Client: The target is a RidA family protein from Pseudomonadota.

Target sequence: MTIERIRVKTRSSPVLRHNDTVYLTGQIGEGATVTEQTKSCLARIDALLAEVGTDKRHLLQATIWLADMGDYDAVNEVWDAWVPEGCAPVRSCGEVSVLDPNSRVEIIIIAAMPAA

Starting minibinder: SEDAFDEFIDYVVKNGPYAFDVKDKNGEPLLAYARILVEMIEKFASGEMTIEEAAEEVVKRTEEEAAK

Backbone model:
């Protein structure tokens, strides 16, 4: 049983691997629009997953926090284009009141390592 | 560094490589994009490339991989 922490910070680990499971801290993105922020967020997720040797074909769970549910369709447009066919994770999407003031979206990913 | 990681990602998203939607020849999302992104982040962070050079290289290599 092995826990590997990658890019460790004072209060959090952006990436943690426990055995064959990878956990990402919640990712936010930059941008003037929720579409731009979602693209930024997913690009960060892509890079973090690739860094540990996995990818978005191995998603297990996604939690999406929105500042406003009115952004649901715009976020889904980006998300649906990003997720590979047949590889959608279990997913929950909801509105939260404690996002960073400028953030419209935050995405929390759990993924698997590829089979050995 | 972490600052270089965030800076590069924001640059790429804002300035127009839409490679997230690029498909391979089989119609599947191009998984190589994420690997290319990580490599160019490292070259930018080390100073080997400017942000503009690294971002242009992401586009170029993504197009090359998509054509295979």

Consultant: All structures and binding effects discussed here come from computer prediction, not laboratory measurement.

Client: What does Ala34→Lys + Arg35→Lys do in the binder's third helix?

Consultant: Predicted affinity is far lower, so the starting design remains the parent. Ala34 rests against target Asp46, and Arg35 grazes target Ala50. The variant cannot be placed reliably on the target. A long lysine may not fit at position 34, but that is a guess.

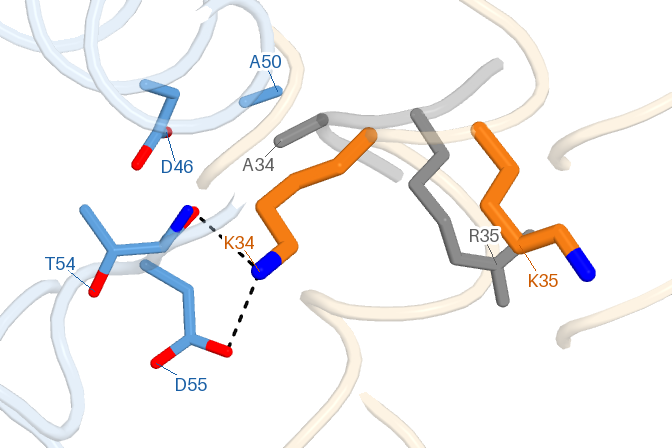
Ala34→Lys + Arg35→Lys, with old side chains gray, new ones orange, and target Asp46, Ala50, Thr54 and Asp55 blue. Only one of the repeated predictions is pictured each time, with dashes for its possible hydrogen bonds; the text counts only contacts that most of the models share.

Client: And Ala34→Gly alone?

Consultant: Predicted affinity is higher, making this the parent. Glycine only brushes target Asp46, Ala47 and Ala50, while binder Glu28 gains a hydrogen bond to the backbone of target Glu85. Removing the methyl group may let the binder settle better against this target helix.

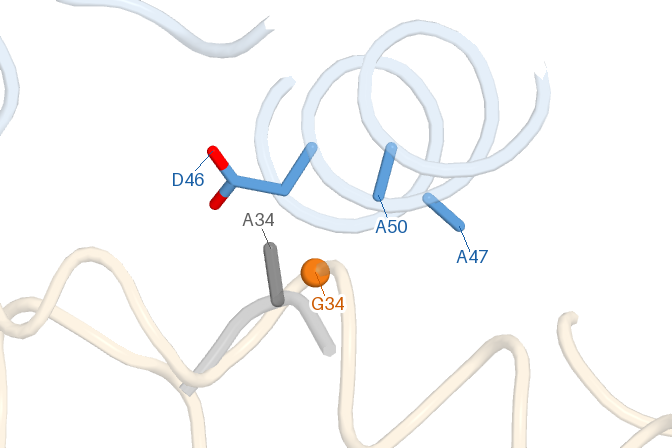
Ala34→Gly beside target Asp46, Ala47 and Ala50.

Client: What about Phe20→Tyr, in the second helix?

Consultant: Predicted affinity is essentially unchanged, and the parent stays. Phenylalanine lies against target Lys39, Leu42, Val78, Ala81 and Trp82, a largely hydrophobic patch. Tyrosine, with its added hydroxyl, keeps only Lys39 and Ala81. The contacts do not explain why that costs so little.

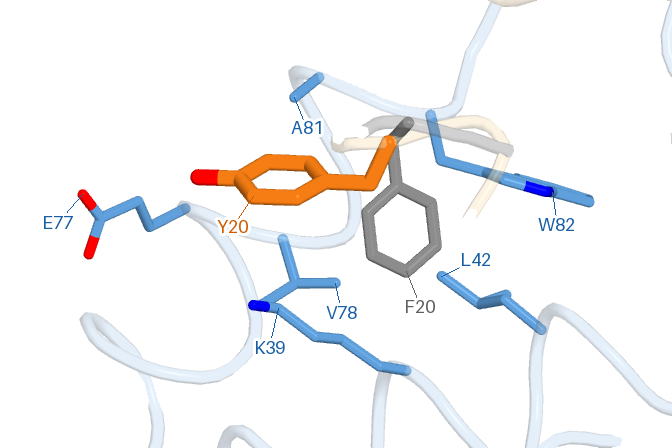
Phe20→Tyr with target Lys39, Leu42, Val78, Ala81 and Trp82.

Client: How does Glu2→Asp + Phe5→Met fare in the first helix?

Consultant: It has higher predicted affinity, and both mutations carry forward. Glu2 has no consistent partner in the parent, whereas aspartate forms a salt bridge with target Arg7. Methionine preserves the phenylalanine's hydrophobic contact with target Ala47 and Leu48. The bridge or the more flexible side chain could be responsible.

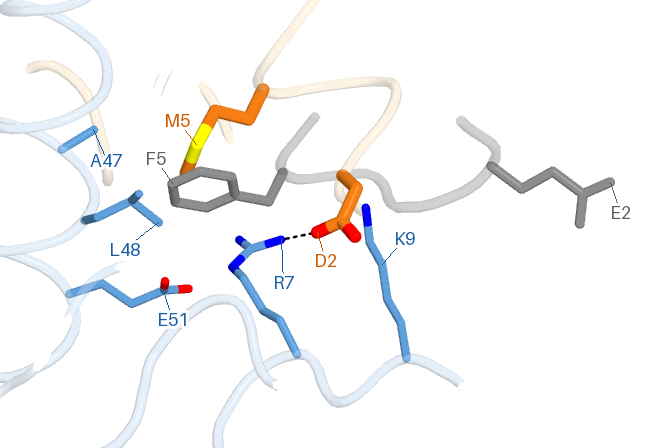
Glu2→Asp + Phe5→Met near target Arg7, Lys9, Ala47 and Leu48.

Client: Ser1→Asp + Phe20→Asp?

Consultant: Predicted affinity is lower, so neither is kept. The binder's first residue skims target Arg7 either way. Asp20 gives up the ring's contacts with target Lys39, Leu42, Ala43, Val78 and Trp82. It forms a salt bridge with target Lys56 but sits near the similarly negative target Asp46. That bridge and a new contact between binder Tyr18 and target Lys39 probably cannot replace the hydrophobic burial.

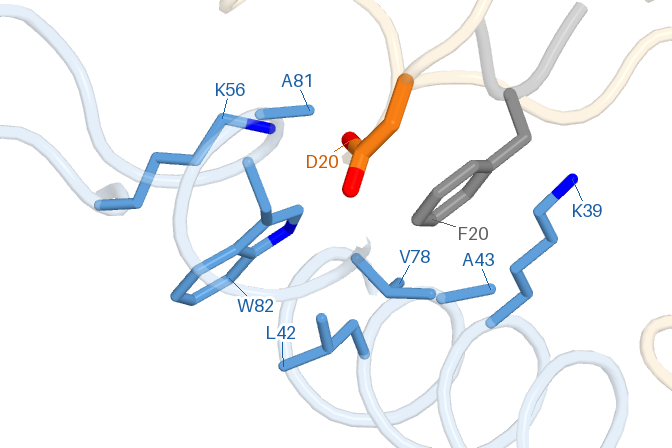
Phe20→Asp among target Lys39, Leu42, Ala43, Lys56, Val78 and Trp82.

Client: What happens with Met5→Val + Glu28→Ser?

Consultant: The parent holds, as predicted affinity is lower. Valine no longer reaches target Ala47 and Leu48. In the loop before the binder's third helix, serine loses the glutamate's contact with target Glu85, including the backbone hydrogen bond. Both replacements may simply be too short.

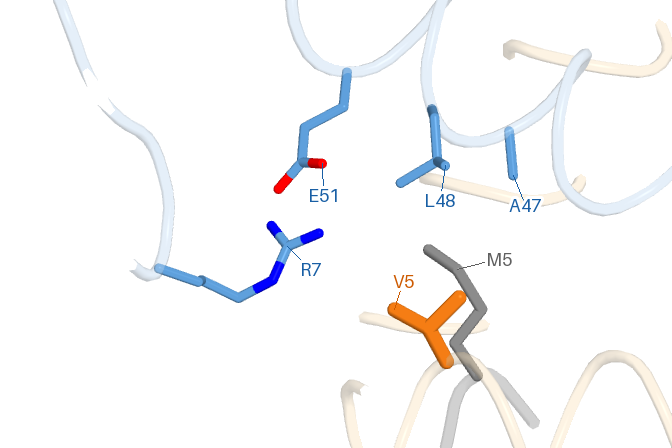
Met5→Val near target Arg7, Ala47, Leu48 and Glu51.

Client: And Asp21→Leu + Leu30→Met, in the second helix and that loop?

Consultant: Much lower predicted affinity rules this variant out. Leu21 trades a salt bridge with target Lys39 for contact with target Ala81 and Trp82. Leu30 hydrogen-bonds through its backbone to target Lys56, which methionine hardly meets. Binder Glu28 and Tyr33 also lose contact with target Glu85 and Asp46, respectively. New hydrophobic contact seems a poor exchange for these anchors.

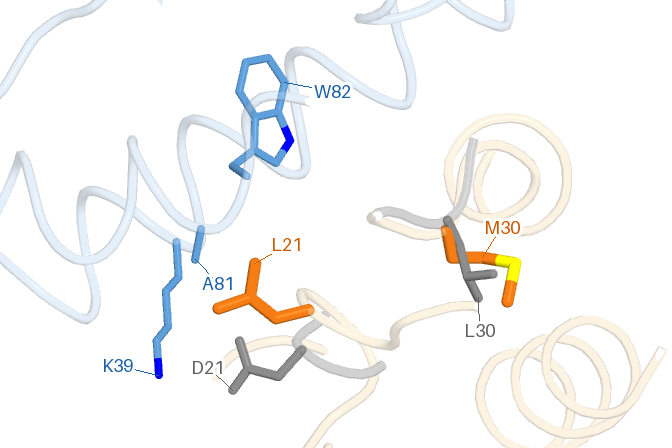
Asp21→Leu + Leu30→Met with target Lys39, Ala81 and Trp82.

Client: Ile9→Asp + Val38→Trp, in the first and third helices?

Consultant: Predicted affinity comes out lower, and the pair is dropped. Ile9 nestles against target Ser40, Ala43 and Arg44. Aspartate hydrogen-bonds to Ser40 and forms a salt bridge with Arg44, but leaves Ala43. Trp38 meets target Ala47 and Glu51, as valine does. Binder Tyr18 and Tyr33 gain contacts while Met5, Asp10 and Val13 lose some, suggesting that the new charge or bulk shifts the first helix.

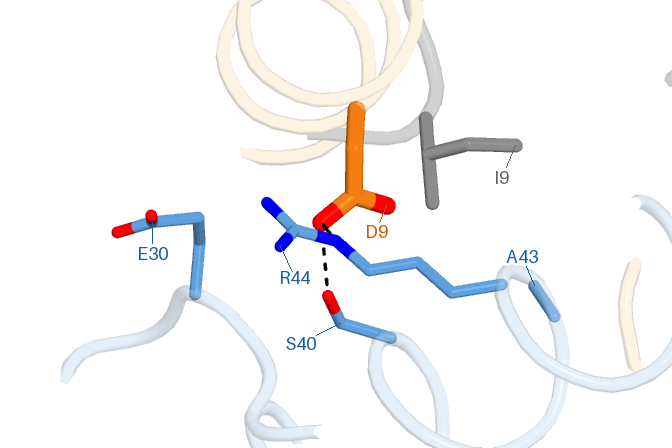
Ile9→Asp beside target Glu30, Ser40, Ala43 and Arg44.

Client: How about Glu28→Asp + Tyr33→Trp?

Consultant: This also gives lower predicted affinity than the parent. The shorter Asp28 loses the backbone hydrogen bond to target Glu85 yet remains near its negative charge. In the third helix, Trp33 keeps the tyrosine's contact with target Asp46 and adds target Ala43. However, binder Phe20 loses Ala43 and binder Leu37 loses target Ala47, so the larger ring may displace its neighbors.

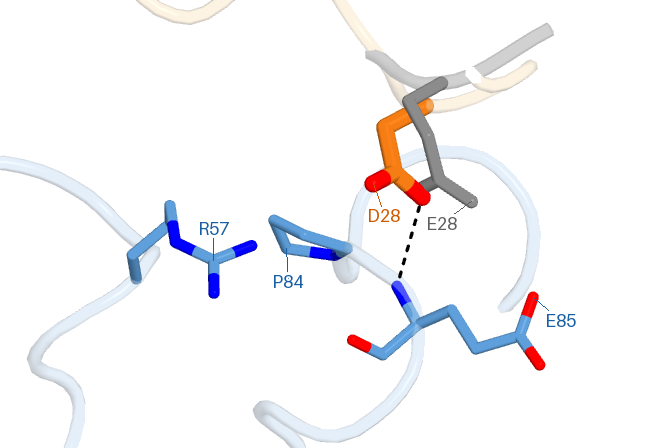
Glu28→Asp near target Arg57, Pro84 and Glu85.

Client: What does Lys43→Pro do in the binder's third helix?

Consultant: It lowers predicted affinity and is left behind. Neither side chain engages the target, but proline lacks the backbone hydrogen a helix needs and may distort the fold. Binder Asp6 loses its salt bridge with target Arg44, and binder Phe20 loses target Ala43. New contacts from binder Met5 and Tyr33 apparently do not compensate.

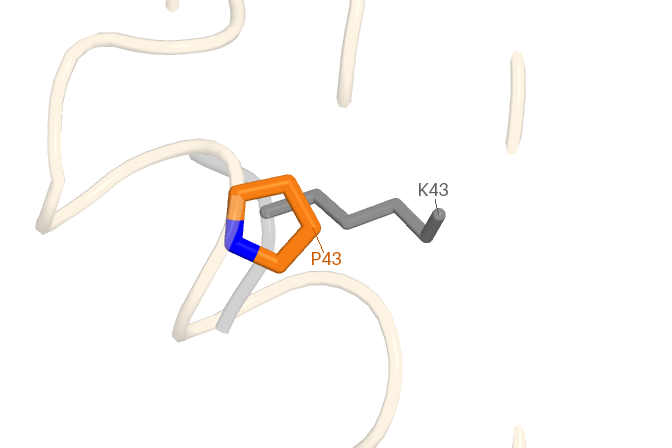
Lys43→Pro, with no target residue close enough to draw.

Client: Met5→Glu + Lys14→Tyr + Leu31→Phe?

Consultant: Predicted affinity is far lower, and none is adopted. Glu5 forms a salt bridge with target Arg7 and keeps target Leu48, but loses target Ala47 and approaches the negative target Glu51. Tyr14 brushes target Glu30 and Gly31, where lysine has no partner. At the start of the third helix, Phe31 adds target Asp55 and Pro84 to the leucine's partners, Lys56 and Arg57. Meanwhile binder Glu28 lets go of target Glu85, and binder Pro29 of target Trp82. Charge repulsion and a displaced loop are both plausible causes.

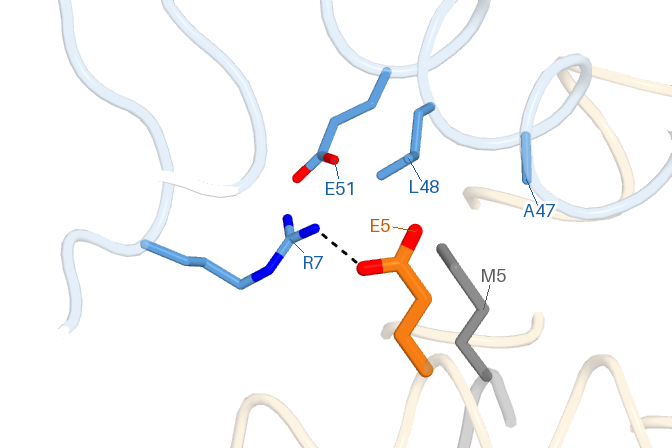
Met5→Glu with target Arg7, Ala47, Leu48 and Glu51.

Client: What about Glu28→Gln + Leu31→Pro?

Consultant: Higher predicted affinity makes this the new parent. Glutamine keeps the hydrogen bond to the backbone of target Glu85, bonds to its side chain too, and removes the charge repulsion. Pro31 sits against target Asp55 and Arg57, while binder Pro29 picks up target Lys56, which Leu31 used to touch. Proline is often comfortable at the start of a helix and may steady the adjoining loop. The two contributions cannot be separated.

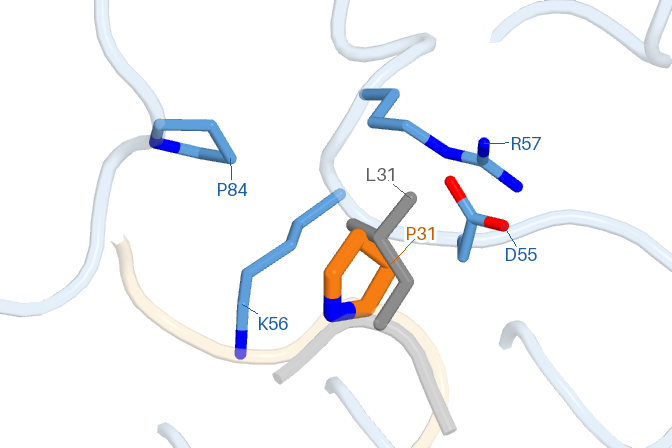
Leu31→Pro beside target Asp55, Lys56, Arg57 and Pro84.

Client: Phe20→Tyr + Asp21→Glu + Val59→Ala?

Consultant: Predicted affinity is lower, so the parent stands. Tyr20 retains only target Lys39 from the phenylalanine's patch, and Glu21 preserves the salt bridge to that lysine. Position 59, in the fourth helix, is off the interface before and after. Since tyrosine alone is neutral in an earlier parent, the other mutations or the changed background may matter.

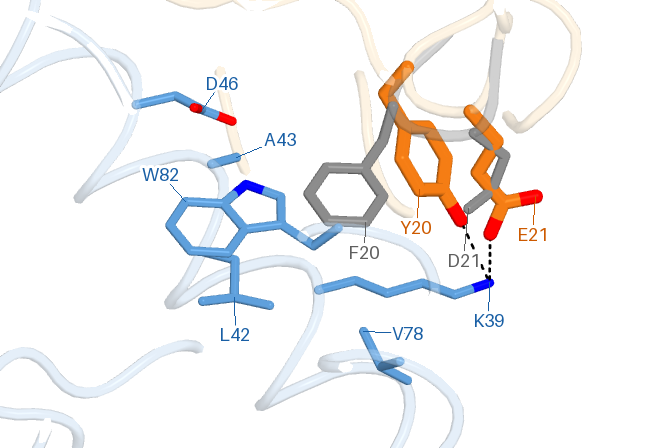
Phe20→Tyr + Asp21→Glu near target Lys39, Leu42, Val78 and Trp82.

Client: And Pro31→Asp + Leu37→Ile, both in the third helix?

Consultant: The pair is set aside, with much lower predicted affinity. Asp31 gains a salt bridge with target Arg57 but loses target Asp55. Leu37 covers target Ala43 and Ala47, whereas isoleucine, branching nearer the backbone, only grazes Ala47. Binder Tyr18 gains target Lys39, but poorer hydrophobic fit or the loss of proline's rigidity may outweigh the additions.

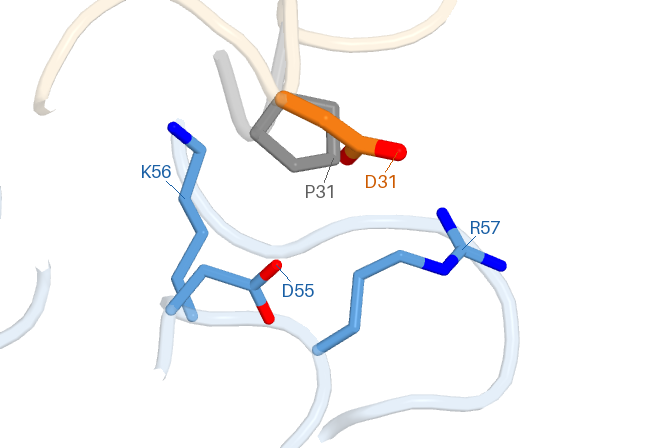
Pro31→Asp with target Asp55, Lys56 and Arg57.

Client: How does Asp6→Ser + Tyr33→Asn compare?

Consultant: Its predicted affinity is lower, and the parent is retained. In the first helix, Ser6 offers target Arg44 a hydrogen bond in place of a salt bridge. Asn33 only skims target Asp46 and Lys56, where the tyrosine ring lies against Asp46. Binder Pro29 also loses target Lys56, and binder Leu37 loses target Ala47. Both the charge and the ring may be missed.

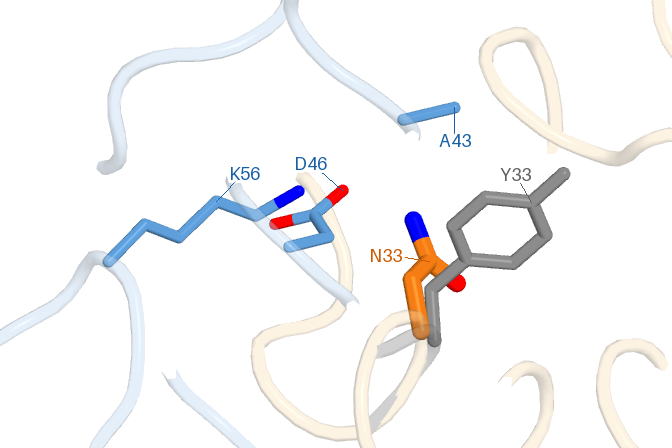
Tyr33→Asn near target Ala43, Asp46 and Lys56.

Client: Gly16→Val + Glu42→Lys + Phe44→Trp?

Consultant: Predicted affinity is higher, and all three join the parent. Position 16 is in a binder loop and the others are in the third helix, with none consistently touching the target before or after. Binder Asp6 now rests against its salt-bridge partner, target Arg44. An effect on the binder's fold is possible, but the contacts explain little.

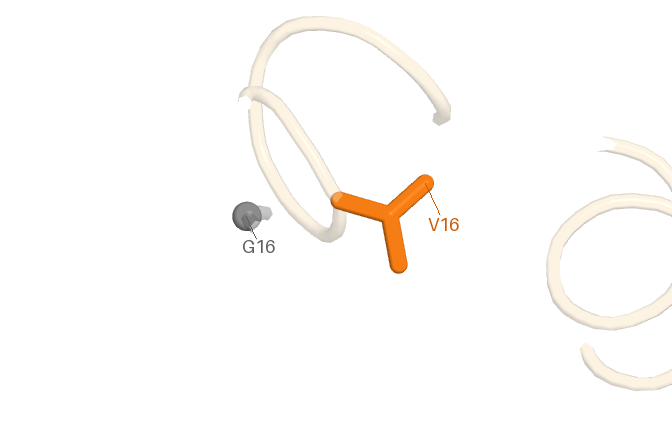
Gly16→Val, with no target residue near enough to show.

Client: What comes of Phe20→Tyr + Leu30→Lys?

Consultant: Far lower predicted affinity, so neither carries forward. Tyr20 leaves the hydrophobic patch entirely, and Lys30 loses the backbone hydrogen bond to target Lys56. Binder Asp21, Lys23 and Gln28 lose their links to target Lys39, Ala81 and Glu85, respectively, while binder Pro29, Pro31 and Tyr33 find new partners. The pose seems to shift. Given tyrosine's earlier neutrality, Lys30 is a suspect, though it is not tried alone.

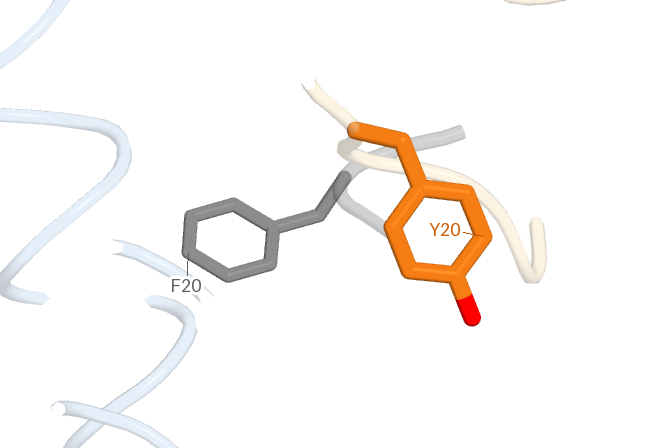
Phe20→Tyr, with the old binder laid onto the new pose and no target residue close enough to draw.

Client: Ser1→Asn + Lys23→Trp?

Consultant: Here predicted affinity is much lower, leaving the parent in place. Ser1 now has a backbone hydrogen bond to target Arg7, which asparagine merely brushes. Lys23, in the binder's loop, hydrogen-bonds to the backbone of target Ala81, while tryptophan finds no partner. Binder Pro29 and Tyr33 also lose target Lys56 and Asp46. These peripheral bonds may help hold the binder in position.

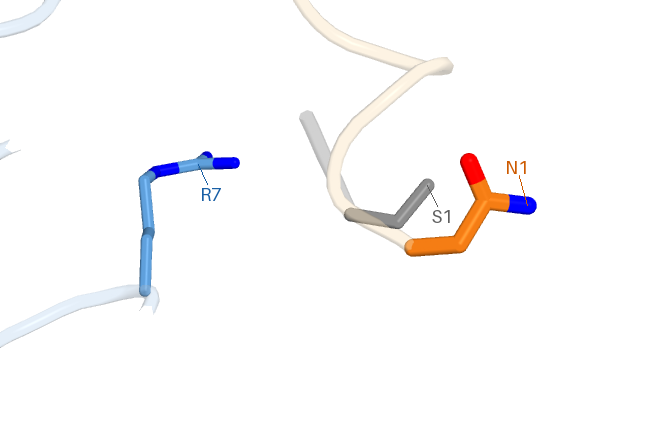
Ser1→Asn beside target Arg7.

Client: And Phe20→Glu alone?

Consultant: Predicted affinity is lower, and phenylalanine stays. Glutamate still touches target Lys39 but loses target Leu42, Ala43, Val78 and Trp82. Together with the aspartate and tyrosine variants, this suggests that an aromatic ring suits the patch better than an acid.

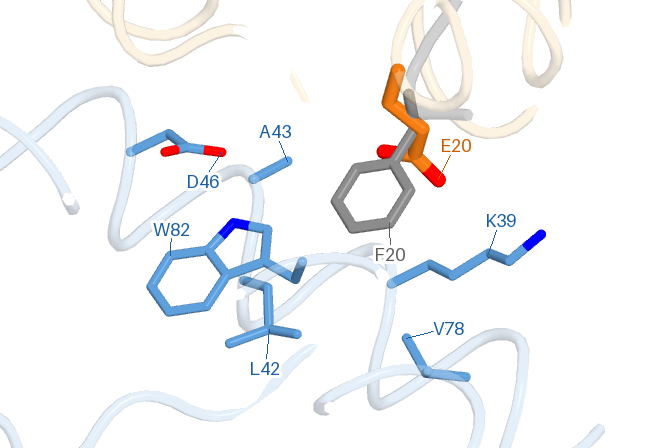
Phe20→Glu among target Lys39, Leu42, Ala43, Asp46, Val78 and Trp82.

Client: Which design is best overall?

Consultant: The one carrying Glu2→Asp + Phe5→Met + Gly16→Val + Glu28→Gln + Leu31→Pro + Ala34→Gly + Glu42→Lys + Phe44→Trp. Its predicted affinity is far higher than the starting design's, and its interface is modelled with confidence.

Final sequence: SDDAMDEFIDYVVKNVPYAFDVKDKNGQPLPAYGRILVEMIKKWASGEMTIEEAAEEVVKRTEEEAAK

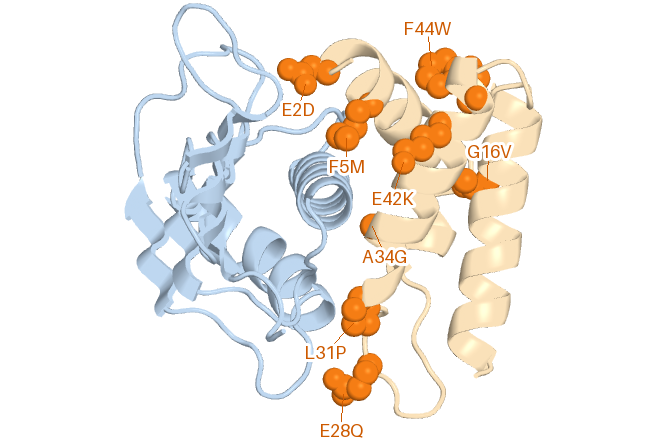
The final complex, with the target pale blue, the binder pale orange, and side chains that differ from the start as orange spheres.

Client: What does this target want from a binder?

Consultant: The predictions favor hydrophobic cover for the target helix running from Lys39 to Glu51, supplied by binder Met5, Ile9, Val13, Leu37 and Val38. Binder Phe20 extends that cover to target Val78 and Trp82, Tyr33 rests against target Asp46, and position 34 does best as glycine.

Around this core, they favor acids at binder positions 2, 6 and 21, facing target Arg7 and Lys9, Arg44, and Lys39, respectively. In the binder's loop, Lys23 and the neutral Gln28 reach the backbone of target Ala81 and Glu85, while Leu30 and Pro31 sit by target Asp55 to Arg57.

They disfavor acids at the binder's hydrophobic positions, even when a salt bridge forms, along with short side chains at 5 and 28 and proline at 43. Most of these preferences come from combined mutations, so those for glycine at 34, against glutamate at 20 and against proline at 43 have the most direct support.